How does an antibody hold a surface where long, positively charged side chains lie among exposed hydrophobic ones? That was the problem at this site on a DUF982 domain-containing protein from Ensifer. Lysine and arginine offer both charged tips and greasy stems, and here they shared a patch of loops and strands with tryptophan, isoleucine, leucine and asparagine. Nothing described here was made or assayed, so the structures and the effects on binding are all predictions.

Target sequence: MVESWNKCVIISLPELDGAQIVWTPNKATVLLGENWPAASGVAYFDAVDKCSDAMVGTYPWEQVRVAFIAAIAEAKVTRLR

Starting antibody Fv: VH: EVKLEESGGGLVQPGGSMKLSCAASGFTLSSYMINWVRQSPEKGLEWVAEINKGGNSEAIYYAESVKERFTILRDDSKSSVYLQMNSLRAEDTGIYYCSRDIAEIDGKPAILFDVWGAGTTVTVSS VL: DIQMTQSPTSLSASVGETVTITCRTSENIYKLLTWYQQKQGKSPQVLVYNANNLADGVPSRFSGSGSGTQYSLKINSLQPEDFGTYYCQHIHYDSWTFGGGTKLEIK

HC and LC mark the antibody's heavy and light chains, with residues numbered sequentially along each chain. Residues without either prefix belong to the target.

In the starting model, HC Glu50 formed salt bridges with Lys7 and Arg81, HC Asp101 with Arg81, and LC Asp94 with Lys7 and Arg79. CDR-H2 lay against Asn6, CDR-H3 covered Ile10, Ile21 and Trp23, and the light chain met the stretch from Thr78 to Arg81. Each mutant was built on the working design, meaning the best one so far, and compared with it.

## Mutant 1: CDR-H2 and CDR-L1

HC Asn52His/LC Tyr30Glu was predicted to be tolerated, with essentially no change. HC His52 kept the asparagine's contact with Asn6 and also reached Lys7. LC Tyr30 had rested on Thr78 and Leu80, whereas the glutamate kept Leu80 and hydrogen-bonded to Ser12. LC His92 gained a hydrogen bond to the Arg79 backbone, but LC Asp94 lost its salt bridge to Lys7. Gains and losses may have cancelled, and the starting antibody remained the working design.

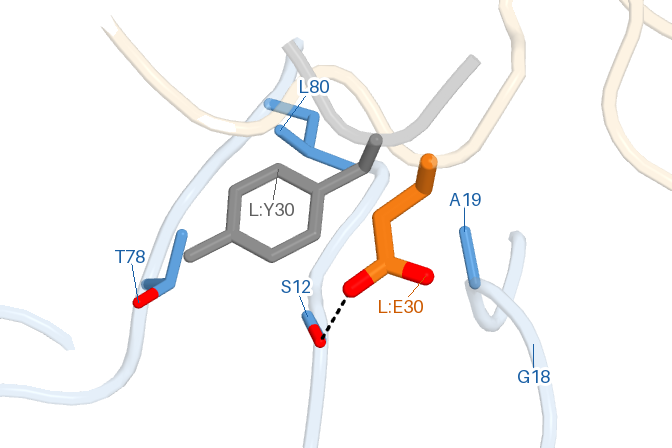
LC Tyr30Glu near Ser12, Thr78 and Leu80, with the old side chain in gray, the new one in orange and target residues in blue. These views use one predicted model apiece and draw its polar contacts as dashes; the description keeps to bonds found in a majority of the models.

## Mutant 2: CDR-H2 and CDR-L3

With HC Gly54Arg/LC Trp96Val, the modelled interaction got stronger. HC Gly54 had only grazed Asn6, while the arginine lay against it and made a hydrogen bond, a natural pairing of a long donor with a polar residue. LC Trp96 had been marginally in touch with Arg81, and the smaller valine made no lasting target contact. HC Met33 also lost contact with Arg81. The new bond to Asn6 was a plausible source of the gain, but neither substitution was tried alone. Both were carried forward.

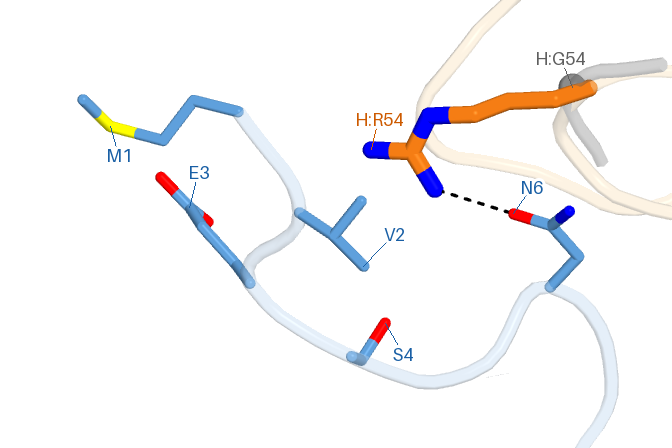
HC Gly54Arg beside the target's N-terminal residues, including Ser4 and Asn6.

## Mutant 3: an acid in CDR-H2

HC Glu50Asp made the modelled interaction weaker, and the complex could no longer be placed with confidence. The glutamate had bridged Lys7 and Arg81. Aspartate carries the same charge on a side chain one methylene shorter, so the likely problem was reach: the carboxylate had to sit where it could serve both partners. HC Glu50 stayed.

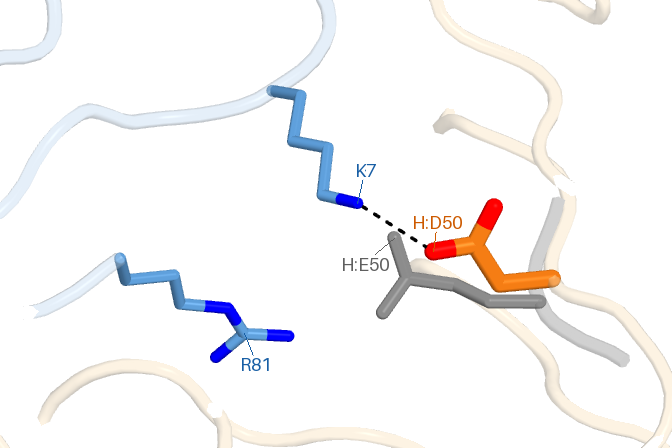
HC Glu50Asp with Lys7 and Arg81.

## Mutant 4: CDR-H2 and CDR-H3

The predicted effect of HC Ala59Leu/HC Pro109Arg was strongly negative. HC Ala59 had sat against Lys7, and HC Pro109 had covered Ile10, Ala19, Gln20 and Ile21. No reliable binding arrangement emerged for the mutant. Arginine would put a flexible, charged group on a largely nonpolar patch, and leucine might crowd Lys7. Either could have been responsible, and the pair was dropped.

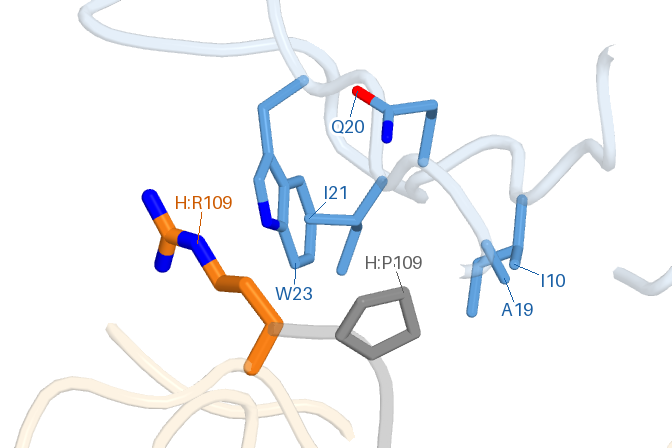
HC Pro109Arg, overlaid on the earlier design's pose, near Ile10, Ala19, Gln20 and Ile21.

## Mutant 5: CDR-H3 and CDR-L1

HC Asp101Leu/LC Tyr30Ile was predicted to be severely damaging. The model gave no dependable picture of the new contacts. Leucine could not replace the salt bridge from HC Asp101 to Arg81, and isoleucine lacked the broad ring that LC Tyr30 had laid on Thr78 and Leu80. Since glutamate at LC position 30 had been tolerated in mutant 1, the lost charge was the likelier cause, though this pair could not prove it. Neither was kept.

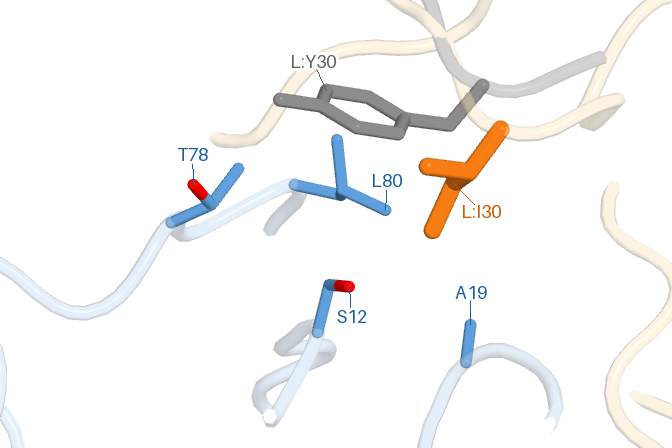
LC Tyr30Ile near Ser12, Ala19, Thr78 and Leu80.

## Mutant 6: an asparagine in CDR-H2

On its own, HC Asn52Arg had a large negative predicted effect and left the binding mode uncertain. The asparagine had nestled against Asn6, and histidine had been accommodated there in mutant 1. Arginine is much longer and would bring a positive charge toward Lys7, Arg65 and Arg81, so crowding or repulsion seemed likely. The working design kept its asparagine.

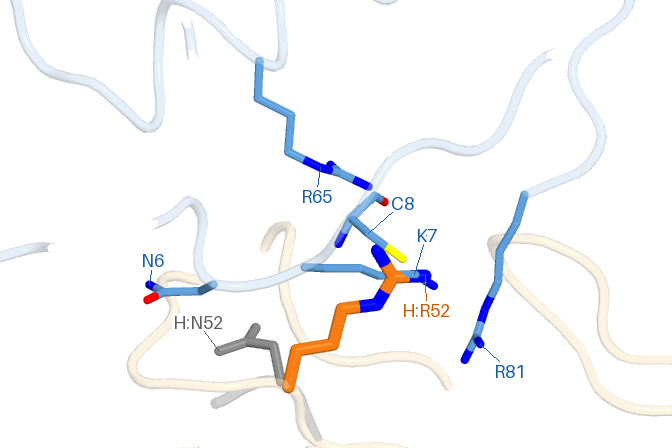
HC Asn52Arg, overlaid on the earlier design's pose, with Asn6, Lys7, Arg65 and Arg81.

## Mutant 7: CDR-H2 and CDR-H3

For HC Asn52His/HC Glu104Ala, the modelled interaction got much weaker. No trustworthy complex was obtained. HC Asn52 had touched Asn6, while HC Glu104 had lain on Ile21 and hydrogen-bonded to Trp23. Alanine has neither the length nor the acceptor atoms for those jobs. The histidine's earlier tolerance pointed toward the alanine as the cause, although that had been in a different background. Both were discarded.

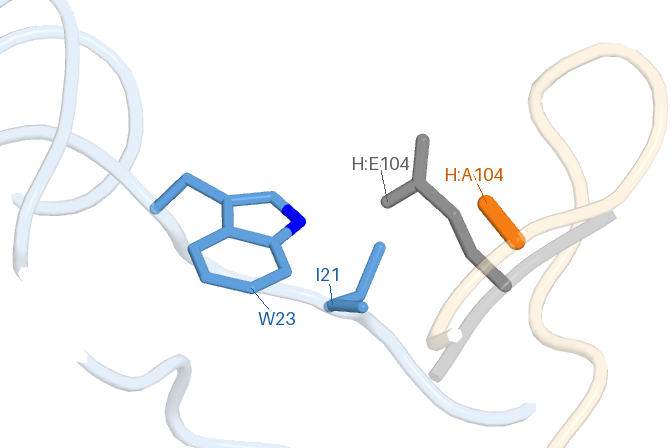
HC Glu104Ala, overlaid on the earlier design's pose, beside Ile21 and Trp23.

## Mutant 8: a tyrosine in CDR-L3

LC Tyr93Pro was predicted to be highly advantageous. The tyrosine had leaned on Arg79 and made a main-chain hydrogen bond with Leu80. Proline gave up that bond, but fitted against Arg79, Leu80 and Arg81 together and made a hydrogen bond to Lys7 through its backbone. HC Asn56 also gained a hydrogen bond to Glu62.

The gain came even though LC Asp94 lost its salt bridges to Lys7 and Arg79. A compact ring that restricts the backbone may have seated the loop well enough to outweigh them. The proline joined the working design.

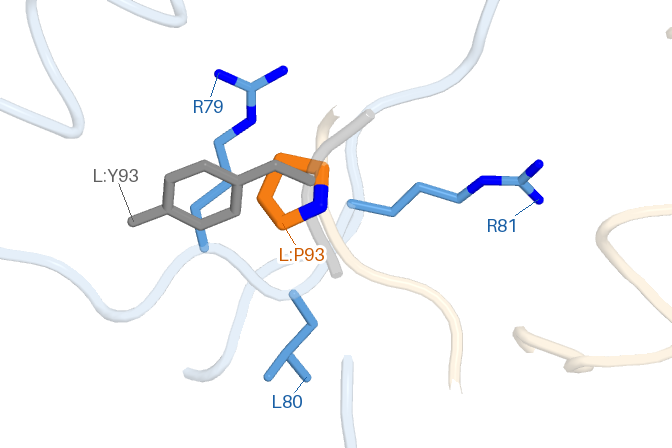
LC Tyr93Pro against Arg79, Leu80 and Arg81.

## Mutant 9: CDR-H2 and CDR-L3

The modelled interaction got weaker with HC Asn52Ser/LC Pro93Gly. Serine still touched Asn6, as the asparagine had. Glycine lost the proline's packing along Arg79 to Arg81 and its bond to Lys7, returning to the main-chain bond with Leu80. The salt bridges of LC Asp94 reappeared, while HC Asn56 let go of Asn6 and Glu62, and HC Ala59 of Lys7. Restoring those ion pairs was apparently not enough to compensate, though the serine may have shared the blame. The pair was not kept.

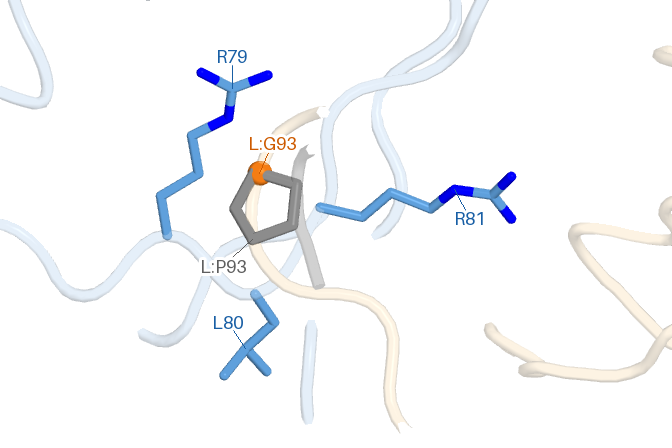
LC Pro93Gly with Arg79, Leu80 and Arg81.

## Mutant 10: CDR-H3 and CDR-L3

HC Glu104Leu/LC His92Phe had a sharply negative predicted effect. The antibody had no well-defined placement on the target. Leucine might have imitated the glutamate's packing on Ile21 and Trp23, but not its hydrogen bond to Trp23. LC His92 had only brushed Leu80 and Arg81, so its contacts said little about what phenylalanine would do. The two effects could not be separated, and the working design was unchanged.

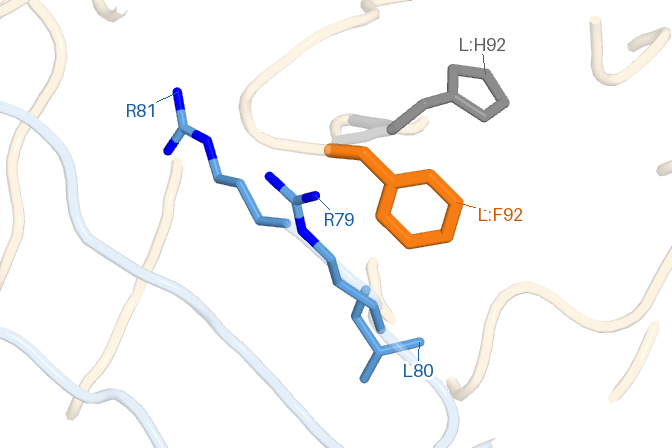
LC His92Phe, overlaid on the earlier design's pose, near Arg79, Leu80 and Arg81.

## Mutant 11: CDR-H2 and CDR-H3

The predicted effect of HC Asn56Thr/HC Ile111Leu was positive. HC Asn56 had touched Asn6 and hydrogen-bonded to Glu62, whereas threonine hydrogen-bonded to Asn6 instead. HC Ile111 had made no consistent target contact, but leucine reached Ile10 and Arg81. Moving the branch one carbon outward presumably put its methyl groups within range of that nonpolar surface and the arginine's stem. HC Ala103 lost contact with Trp23. Both substitutions entered the working design, with their separate contributions unknown.

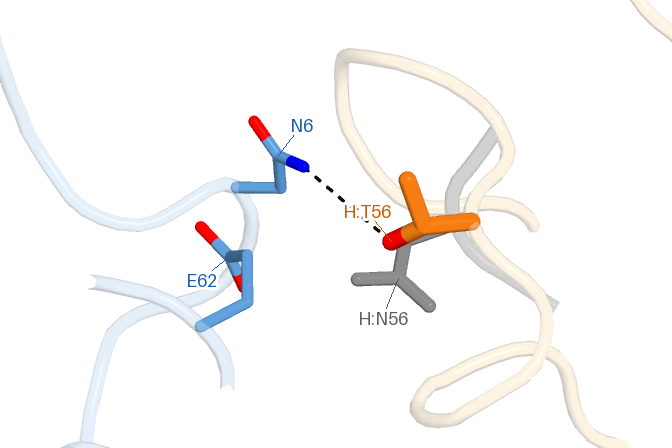
HC Asn56Thr with Asn6 and Glu62.

## Mutant 12: CDR-H3 and CDR-L3

HC Ile102Trp/LC Pro93Glu was predicted to be very damaging, and the antibody shifted on the target. HC Ile102 had skimmed Arg81, and tryptophan found no steady partner. Despite its complementary charge, LC Glu93 made only glancing contact with Lys7, Leu80 and Arg81, in place of the proline's close fit. HC Asn52 came away from Asn6, and HC Lys53 lost both its main-chain bond to Asn6 and its contact with Trp23. New contacts, including one from HC Lys53 to the Trp5 backbone, evidently did not make up for this. The mutant was set aside.

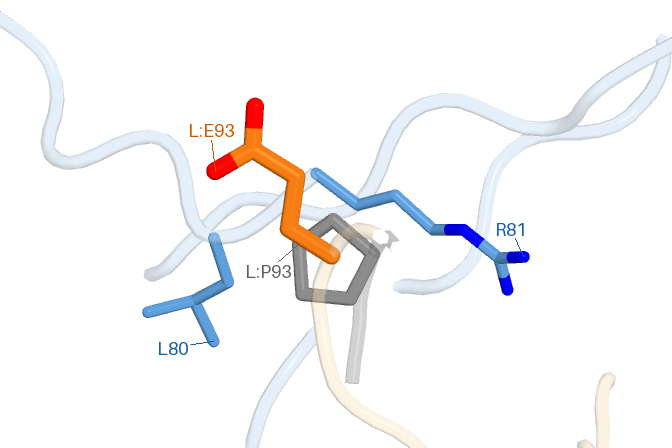
LC Pro93Glu near Leu80 and Arg81, with the previous binder overlaid on the new pose.

## Mutant 13: CDR-H3 and CDR-L3

HC Glu104Phe/LC Ile91Glu left the modelled interaction far weaker, with no convincing docked structure. In the working design, HC Glu104 now rested only on Ile21, and LC Ile91 lay against Arg81. Phenylalanine may have been too bulky. An acid near Arg81 might seem attractive, but it would replace nonpolar packing on a residue already paired with HC Glu50 and HC Asp101. Neither explanation was isolated, and neither substitution was retained.

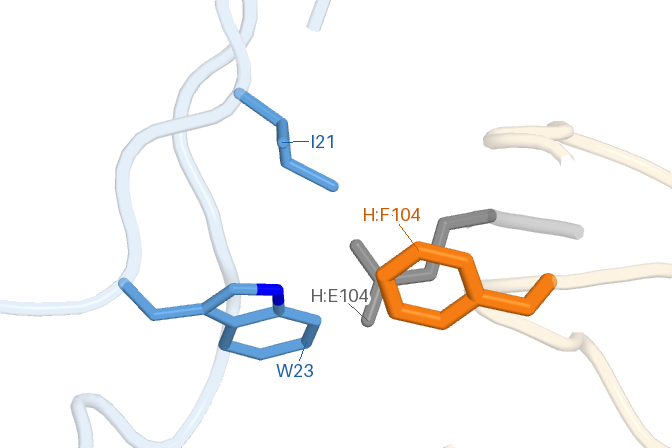
HC Glu104Phe, overlaid on the earlier design's pose, with Ile21 and Trp23.

## Mutant 14: CDR-H2 and CDR-L3

A large negative effect was predicted for HC Glu58Asp/LC Pro93Leu. Shortening the HC acid left it still close to the like-charged Glu62. LC Leu93 kept the backbone bond to Lys7 and the packing on Arg79 and Arg81, and exchanged packing on Leu80 for a main-chain bond. HC Leu111 lost Arg81, while HC Ala103 regained Trp23. These modest changes did not explain so large a drop, though losing proline's rigidity may have contributed. The working design stood.

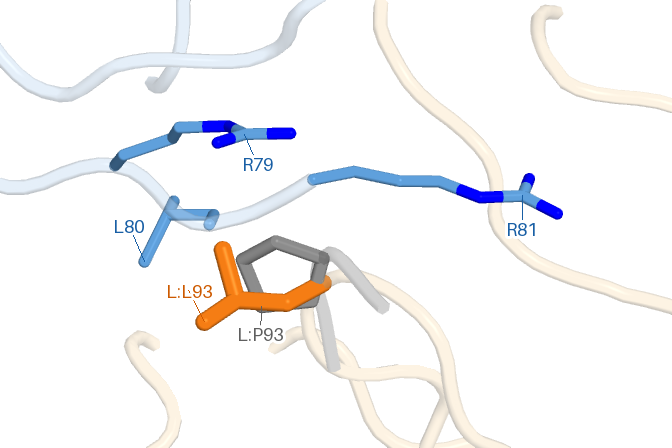
LC Pro93Leu beside Arg79, Leu80 and Arg81.

## Mutant 15: an acid in CDR-H3

HC Asp101Gln alone was predicted to be heavily damaging. Glutamine still hydrogen-bonded to Arg81, but the aspartate's salt bridge was gone, and so was the one from HC Glu50 to Arg81. The aspartate may therefore have held the arginine in place for its other partner. Together with mutant 5, this suggested that a neutral side chain, even a polar one, was a poor substitute here. HC Asp101 was retained.

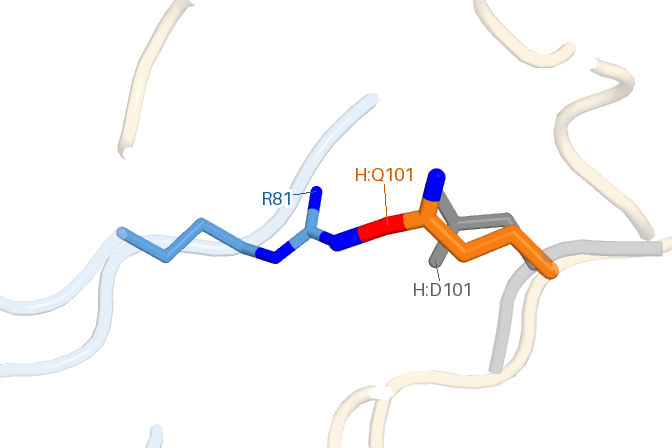
HC Asp101Gln facing Arg81.

## Mutant 16: a proline in CDR-L3

LC Pro93Gln weakened the modelled interaction. Glutamine behaved like the original tyrosine, lying on Arg79 and making the main-chain bond with Leu80, without the proline's bond to Lys7 or its packing on Leu80 and Arg81. Added contacts from HC Glu58 to Val66 and HC Ala103 to Trp23 did not offset this. As a single substitution, it supported the inference that proline's shape and backbone constraint mattered. The proline stayed.

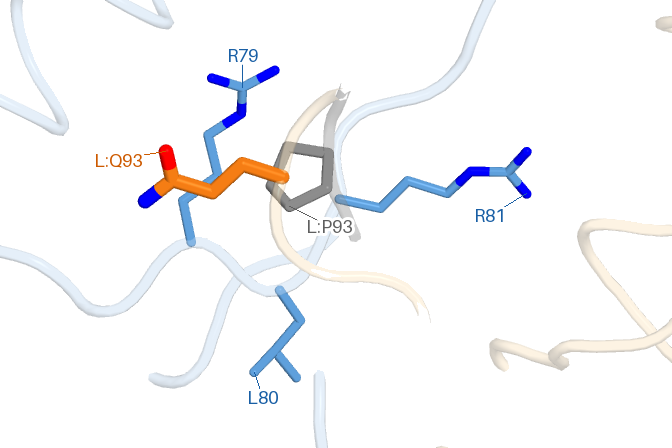
LC Pro93Gln with Arg79, Leu80 and Arg81.

## What the predictions favored

The best design overall was mutant 11, which carried HC Gly54Arg/HC Asn56Thr/HC Ile111Leu/LC Tyr93Pro/LC Trp96Val. Its modelled interaction was much stronger than that of the starting antibody, and its interface was predicted with confidence.

Final sequence: VH: EVKLEESGGGLVQPGGSMKLSCAASGFTLSSYMINWVRQSPEKGLEWVAEINKRGTSEAIYYAESVKERFTILRDDSKSSVYLQMNSLRAEDTGIYYCSRDIAEIDGKPALLFDVWGAGTTVTVSS VL: DIQMTQSPTSLSASVGETVTITCRTSENIYKLLTWYQQKQGKSPQVLVYNANNLADGVPSRFSGSGSGTQYSLKINSLQPEDFGTYYCQHIHPDSVTFGGGTKLEIK

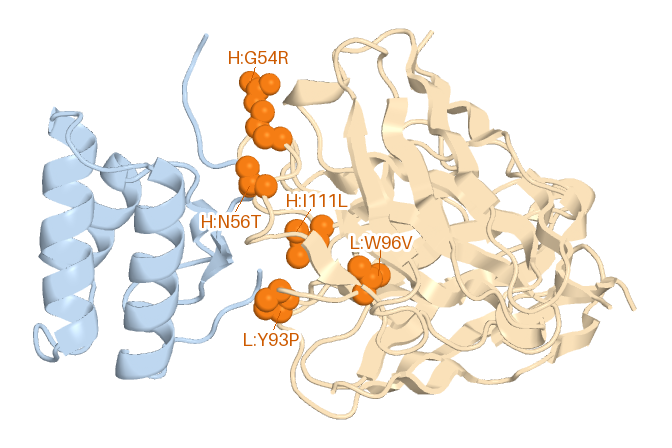
The whole final complex, with the target in pale blue, the binder in pale orange and side chains that differ from the start as orange spheres.

The predictions favored precisely placed acids at Lys7 and Arg81: a full-length glutamate at HC 50 and an aspartate at HC 101. Around them, they favored close nonpolar contact, above all from LC Pro93 along Arg79 to Arg81. The best model also had LC Ile91 and HC Leu111 on Arg81, LC Tyr30 and LC Leu32 on Leu80, and HC Pro109 on Ile10, Ala19 and Ile21. Asn6 was met by polar CDR-H2 residues, with a main-chain bond from HC Lys53 and a hydrogen bond from HC Thr56. Glutamate remained the choice at HC 104, although its replacements were only ever tried alongside other substitutions.

The clearest things to avoid were shortening HC Glu50, neutralizing HC Asp101, putting arginine at HC 52 and replacing LC Pro93. Paired substitutions also cast doubt on adding charge at HC 109 or LC 91. Not every salt bridge mattered equally, since those of LC Asp94 were lost in a strongly favorable step. In these models, the target preferred acids positioned to meet Lys7 and Arg81, surrounded by side chains that fitted closely.